Designing a minibinder against a Marivirga DUF1643 protein

The target is a DUF1643 domain-containing protein from Marivirga sp. Its binding site consists mostly of loops, with a few helical residues, and offers a mix of hydrophobic side chains, small polar groups and lysines.

Target sequence: MNWIYHTDSSDKYRYTLGKTGNKTLFCVGVNPSQARPEQYDGTVSSVERIAIHNHFDAWVMINLYPQRATSPTLLHQKIQKKYHEENLEIIENLLEENDPVIWAAWGNLIDSRPYLKHCLSDIFNLSQFHDCQWLSAGNPLKSGHPKHPLYLKKTTELTSFDMEDYMERIIE

Starting minibinder, 76 residues: MLMTKEEIEALVKKAYNAMPPDLEGVEISPAFGEDLTIQITEIVEEYEDDGEEPDEDELKRYAQKLFSEFKEEQNQ

In silico complex, binder last:
């Protein structure tokens, strides 16, 4: 497998991190942290193990917002439209493959900034133009949000996630 | 839940208060502590779904790792 890795010139924004192959699982988190090619963090390690268990030979991390930060609390208070638009453009290009499969994996921290739900709405709209299948890990959190990958078991099964129903619930 | 919300908040506070002196000179907002409480709560829910008890020492180490990464981001 070869690495896919796309950042801005400052490396403060990471749009993609993954390994290429024949059957790709796209995993959506809130924002990137420190991981880079050959430098896994706990989230990336979990994503890789679960992708393999669910019969994907490739995976790509993408995010609602591309700013590197340890926590969404460190994200800009207001969205930086330039970087959001670049993120969407890169995601749209990734979704041009046949029948993309997307793992919803942002957890409760989507609530950390009001603009994160708007970022998700834009990504969901892109996915509807590309016949994407949405999955999630196990049962939703008590909040109704899909589980984040950290501390999930390697044997976690990814199952169909009803994004239309979910989007209706979180808009309110 | 196997840990109460108050127990999770206390664990996060203990991890925050145990930061190295250098990190204490960098103010960490209460909002960062709340995000970490949210993350730990989520991990505890996964333990509950699996029928397992949470490993509090592991959760404390995770919290301290995030505080250390926060400090490194401030220094860049």

In the starting model, the binder's second helix runs from target Thr70, Ser71 and Thr73, past Asn108 and Leu109, to Lys142, Lys147 and Lys153. Its third helix meets target Leu150 and Tyr151 at one end and Thr70 and Leu74 at the other.

All structures and outcomes here are computed, so they describe the quality of a predicted interface and rest on no experiment. Each candidate is made from the best design so far, called the parent, and is compared with it. Mutations always refer to binder residues.

What happens with Glu58→Val, in the third helix? The candidate ranks about level with the parent, which stays in place. Valine lies against target Tyr151 just as glutamate does, suggesting that this contact needs no charge. Binder Glu73 loses a hydrogen bond to target Gln34 at no evident cost.

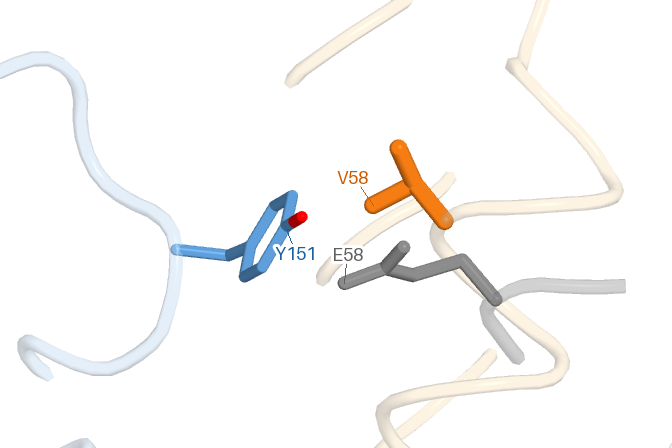
Glu58→Val beside target Tyr151, with the old side chain in gray, the new one in orange and the target in blue. Throughout, dashed lines are the polar contacts of just the one model drawn; the text follows the consensus of the predictions, so the two can differ.

How does a candidate with Phe32→Met, Glu42→Ala and Glu69→Thr fare? It is a far poorer predicted binder and is dropped. In the parent's second helix, Phe32 rests on target Thr70 and Ser71, while Glu42 touches target Leu141 and hydrogen-bonds to the backbone of Asn108. Binder Glu69, in the third helix, only grazes the target. Alanine cannot make the Glu42 hydrogen bond, a plausible cause, but the candidate has no reliable pose and the three effects cannot be separated.

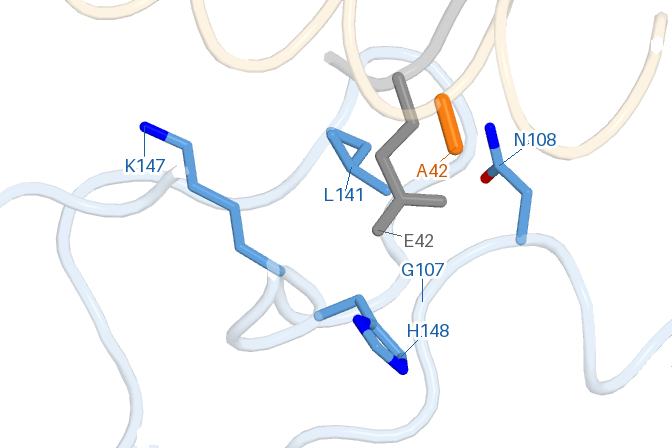
Glu42→Ala among target Gly107, Asn108, Leu141, Lys147 and His148.

What follows from Ile43→Met, Asp49→Gln and Glu52→Gln? Together they are predicted to weaken binding, so the parent stays. Its Ile43 contacts target Tyr151, while its Asp49 and the loop residue Glu52 form salt bridges with target Lys147 and Lys153, respectively. Neutral glutamines would give up both charge pairs, which may explain the result, although the candidate's placement is too uncertain to check.

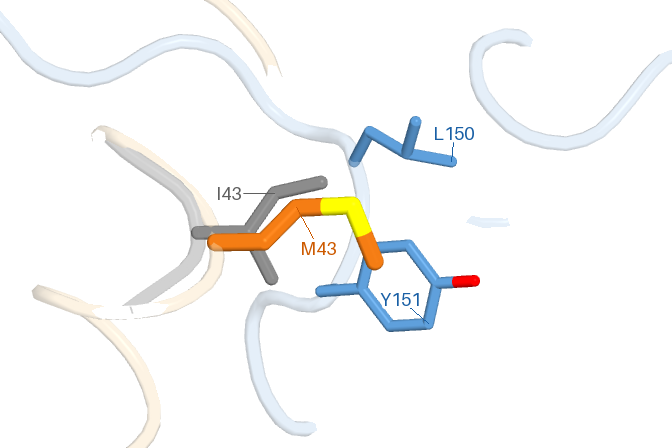
Ile43→Met overlaid on the parent's pose, near target Leu150 and Tyr151.

Where do Glu45→Pro, Asp50→Met and Glu73→Gln leave the design? It ranks far lower, and the mutations are discarded. In the parent, Glu45 hydrogen-bonds to the backbone of target Lys142, Asp50 pairs with target Lys153, and Glu73 hydrogen-bonds to target Gln34 and Thr70. No dependable model shows what replaces these contacts. Proline lacks the amide hydrogen that a helix uses and may distort the second helix, but the other mutations could also contribute.

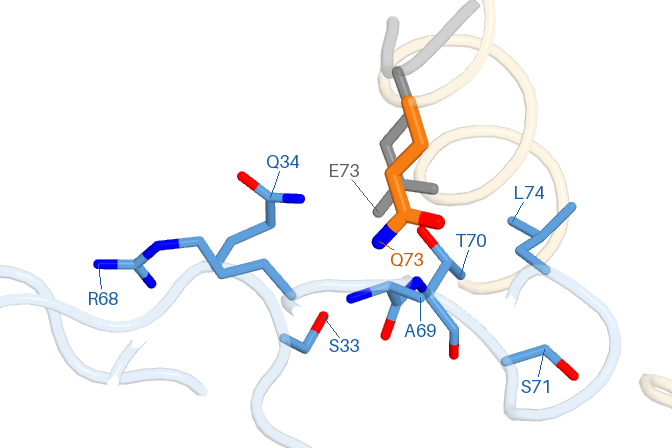
Glu73→Gln overlaid on the parent's pose, near target Gln34, Ala69, Thr70 and Leu74.

What does Glu45→Phe do on its own? It is expected to reduce affinity and is not kept. The parent's glutamate lies along target Lys142 and hydrogen-bonds to its backbone. Phenylalanine offers neither that bond nor a complementary charge, so a polar contact probably matters here, though the ring's own position cannot be trusted.

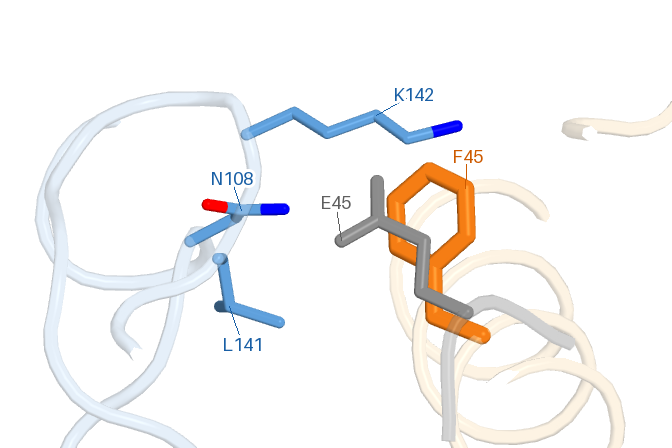
Glu45→Phe overlaid on the parent's pose, with target Asn108, Leu141 and Lys142.

How do Glu48→Leu, Glu52→Asp and Phe70→Trp affect the complex? They are predicted to destabilize it, and the parent stands. Binder Glu48 and Glu52 originally pair with target Lys142 and Lys153, and binder Phe70 leans on target Leu74. Leucine removes a charge, aspartate shortens the reach of another, and tryptophan adds bulk. With no trustworthy pose, any of these could be responsible.

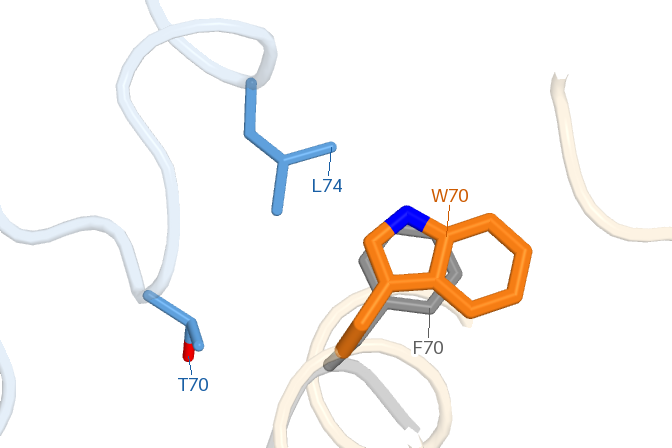
Phe70→Trp beside target Thr70 and Leu74.

What is the effect of Glu46→Asn, in the second helix? The candidate ranks far higher and becomes the parent. Glutamate forms a salt bridge with target Lys147 and touches Leu152, whereas asparagine sits against both without the charge pair. The contacts alone do not explain so large a gain. Perhaps a shorter, neutral side chain is easier to bury here, especially with binder Asp49 already available to pair with that lysine.

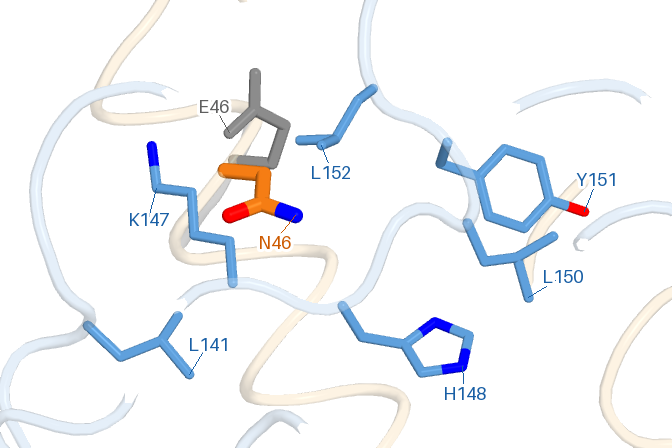
Glu46→Asn among target Leu141, Lys147, His148, Tyr151 and Leu152.

How does Phe32→Glu compare with this parent? It gives a poorer predicted binder, so phenylalanine stays. The ring covers target Thr70 and Ser71, while glutamate contacts target Leu74 instead. Binder Asp35 and Glu42 gain contacts, but hydrogen bonds disappear between binder Ala31 and target Thr73, binder Glu42 and target His148, and binder Glu58 and target Tyr151. Such scattered changes suggest that the ring helps seat the whole binder.

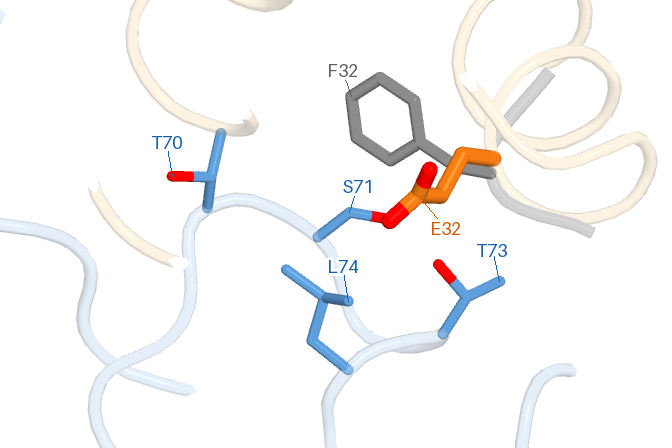
Phe32→Glu near target Thr70, Ser71, Thr73 and Leu74.

What comes of Glu69→Ser, in the third helix? Predicted binding is essentially unchanged, and the parent is retained. Glutamate rests against target Thr70, which the shorter serine scarcely reaches, and binder Glu73 loses contact with target Leu74. Neither contact seems to contribute much.

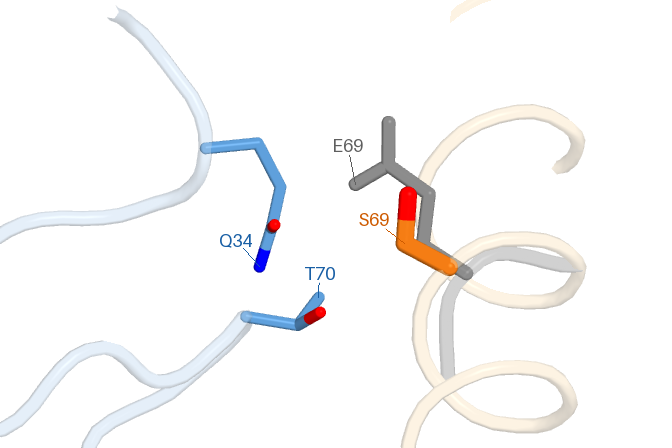
Glu69→Ser beside target Gln34 and Thr70.

What happens when Glu45→Lys is paired with Glu58→Phe? The pair is predicted to weaken binding greatly and is set aside. In the parent, Glu45 touches target Leu141 and bonds to the backbone of Lys142, while Glu58 hydrogen-bonds to target Tyr151. The candidate cannot be placed reliably. A positive charge beside target Lys142 is a reasonable suspect, given that phenylalanine at binder position 45 also ranks lower, but the ring at 58 may share the blame.

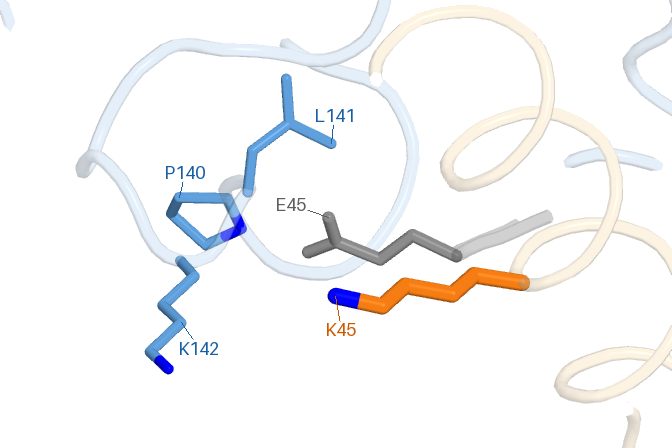
Glu45→Lys near target Pro140, Leu141 and Lys142.

How does the design respond to Asp50→Pro? It ranks far lower, so aspartate remains. Binder Asp50 lies against target Lys153 late in the second helix. The new contacts are uncertain, but proline may disturb this helical turn and shift its neighbours, which would cost more than one side-chain contact.

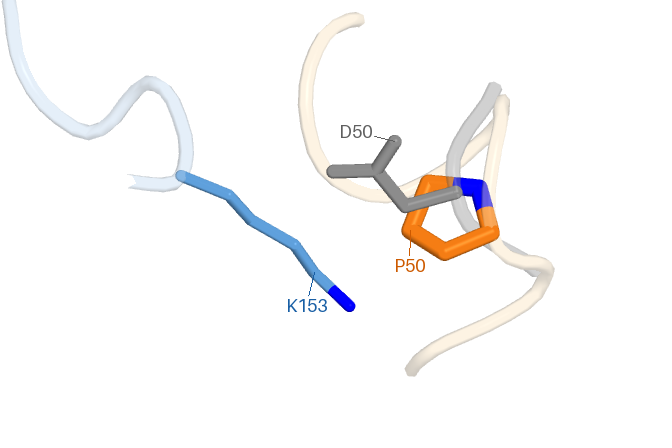
Asp50→Pro beside target Lys153.

What do Glu52→Arg and Leu66→Lys do together? They are expected to enhance affinity, and both are carried forward. In the binder's loop, Arg52 gives up the salt bridge to target Lys153 but lies along that residue and hydrogen-bonds to the backbone of target Tyr151. In the third helix, Lys66 keeps leucine's contact with target Thr70 and adds hydrogen bonds to its side chain and backbone. Binder Tyr47 also meets target Tyr151, while binder Glu58 and Glu73 lose hydrogen bonds. Long donors seem to suit these target loops, though neither mutation is tested alone.

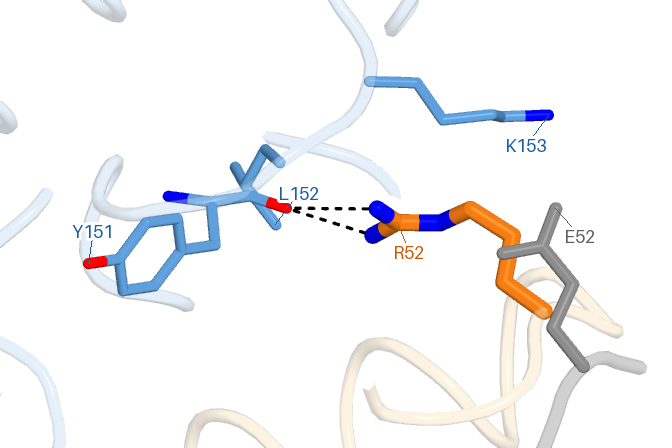
Glu52→Arg with target Tyr151, Leu152 and Lys153.

Where does a candidate with Asp35→Phe, Gln39→Arg and Glu58→Leu stand? It is a better predicted binder and takes over as parent. Binder Asp35 hydrogen-bonds to target Ser71 and Thr73, and phenylalanine trades those bonds for packing across Ser71, Pro72, Thr73 and Leu109. Binder Arg39 keeps glutamine's contact with target Leu109 and also reaches His148, while binder Leu58 stays on target Tyr151. Broader nonpolar contact may outweigh the lost bonds, but the credit belongs to the set.

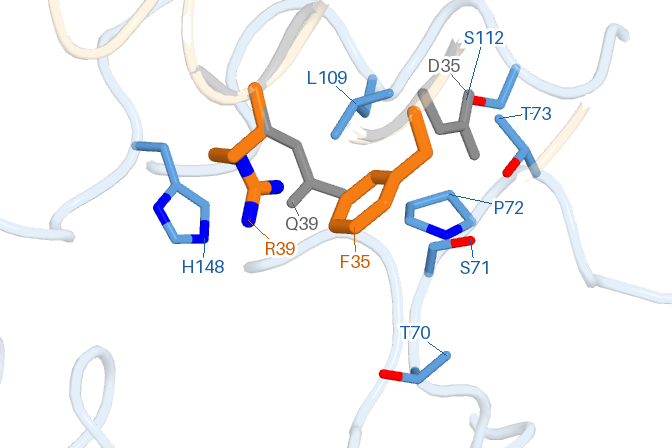
Asp35→Phe and Gln39→Arg near target Ser71, Pro72, Thr73, Leu109 and His148.

What is the result of Glu69→Asp? The candidate ranks about the same and is not adopted. Either acid touches target Gln34, so length appears to matter little here. A new contact between binder Asp49 and target Asn139 brings no clear benefit.

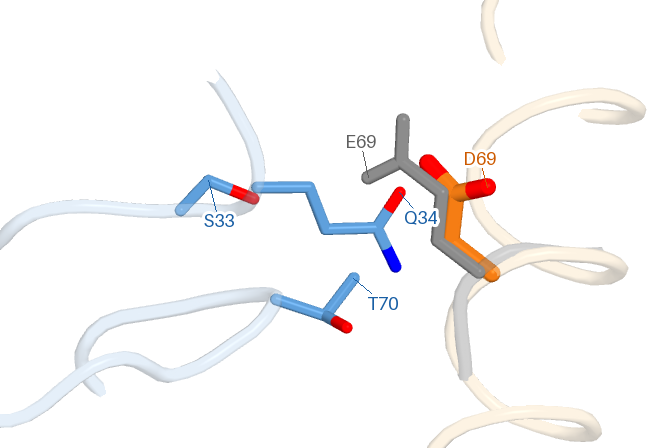
Glu69→Asp near target Ser33, Gln34 and Thr70.

How does Glu73→Tyr, in the third helix, turn out? Expected affinity hardly moves, and the parent stays. Glutamate touches target Ala69 and hydrogen-bonds to the backbone of Thr70, whereas tyrosine lies against target Ala69 and Leu74. The added packing may offset the lost bond. Elsewhere, binder Asp49 gains contact with target Asn139 and binder Tyr47 loses contact with target Tyr151.

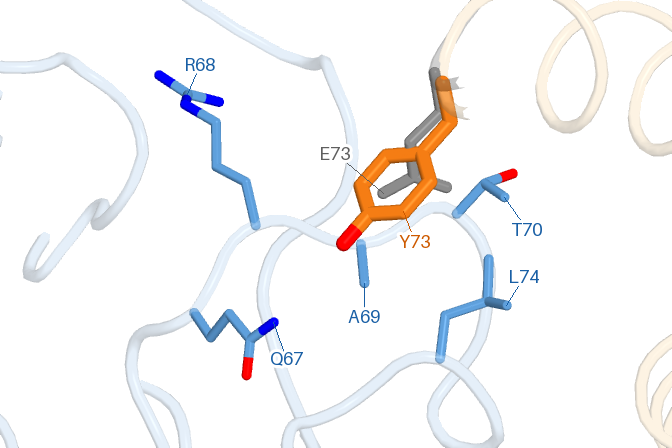
Glu73→Tyr among target Gln67, Arg68, Ala69, Thr70 and Leu74.

What follows from Met1→Ser, Arg52→Glu and Glu69→Ala? The candidate is a comparable predicted binder and does not replace the parent. Binder residue 1 has no lasting target contact in either form, and Ala69 only brushes target Gln34, on which glutamate rests. Binder Glu52 regains the salt bridge to target Lys153 in place of arginine's bond to Tyr151, and binder Glu48 pairs with target Lys142. Position 52 thus seems to accept either charge, which hints, without proof, that Lys66 matters more in their joint gain.

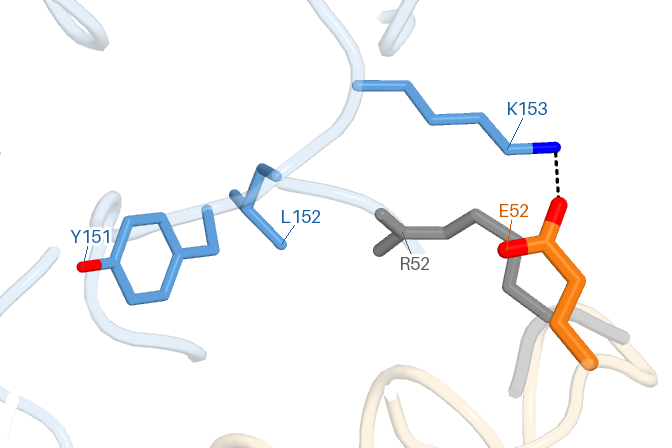
Arg52→Glu with target Tyr151, Leu152 and Lys153.

How do Thr37→Val, Tyr47→Trp and Phe70→Leu affect the complex? They are predicted to stabilize it, and all three are kept. In the second helix, residue 37 makes no persistent target contact before or after, and Trp47 takes tyrosine's place against target Tyr151. Binder Leu70 only skims target Thr70 and Leu74, whereas phenylalanine packs against Leu74. The contacts leave the gain unexplained, although the larger ring at 47 or better packing within the binder could contribute.

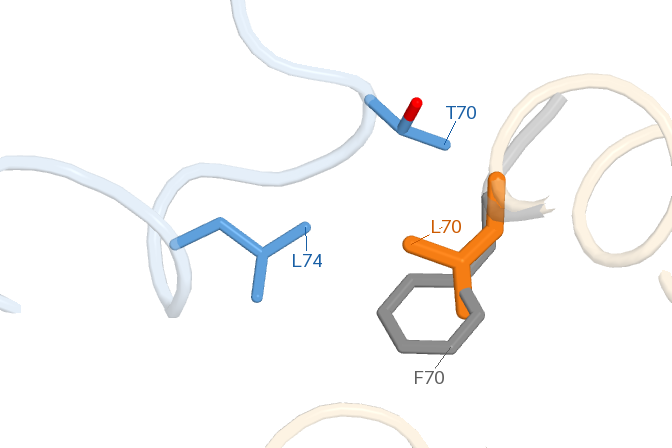
Phe70→Leu beside target Thr70 and Leu74.

This last candidate is the best overall, ranking far higher than the start with a confidently predicted interface. It carries Asp35→Phe, Thr37→Val, Gln39→Arg, Glu46→Asn, Tyr47→Trp, Glu52→Arg, Glu58→Leu, Leu66→Lys and Phe70→Leu.

Final sequence: MLMTKEEIEALVKKAYNAMPPDLEGVEISPAFGEFLVIRITEIVENWEDDGREPDEDLLKRYAQKKFSELKEEQNQ

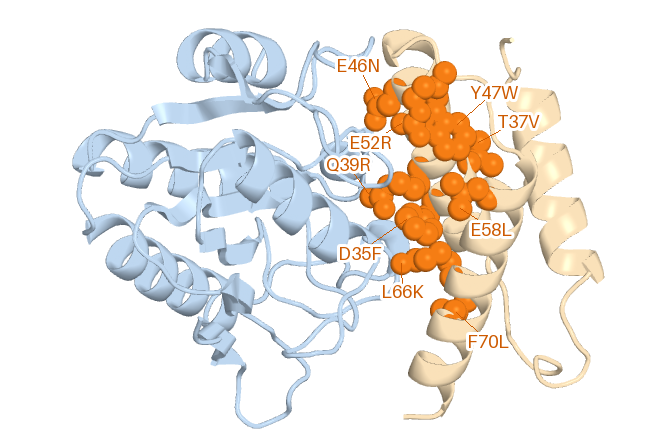
The final complex, with the target in pale blue, the binder in pale orange and side chains that differ from the start as orange spheres.

The predictions favor a binder whose second helix carries most of the interface. At one end, Phe32, Phe35, Ile38 and Arg39 cover the target surface from Thr70 to Leu74 and around Leu109. In the middle, binder Glu42 and Glu45 accept hydrogen bonds from the backbones of target Asn108 and Lys142, and a compact, neutral Asn46 sits by target Lys147, which pairs with binder Asp49. Single mutations support Phe32, Glu45 and especially Asn46, while the other preferences rest on contacts and grouped changes.

Around target Tyr151, the models favor hydrophobic or aromatic side chains at binder positions 43, 47 and 62, and near target Thr70 they favor a long hydrogen-bond donor at 66. Binder positions 52, 58, 69 and 73 each tolerate more than one kind of side chain. The predictions argue against proline in the second helix, an acid at 32, replacing Glu45, and combinations that remove the Glu42 hydrogen bond or neutralize positions 49 and 52 together.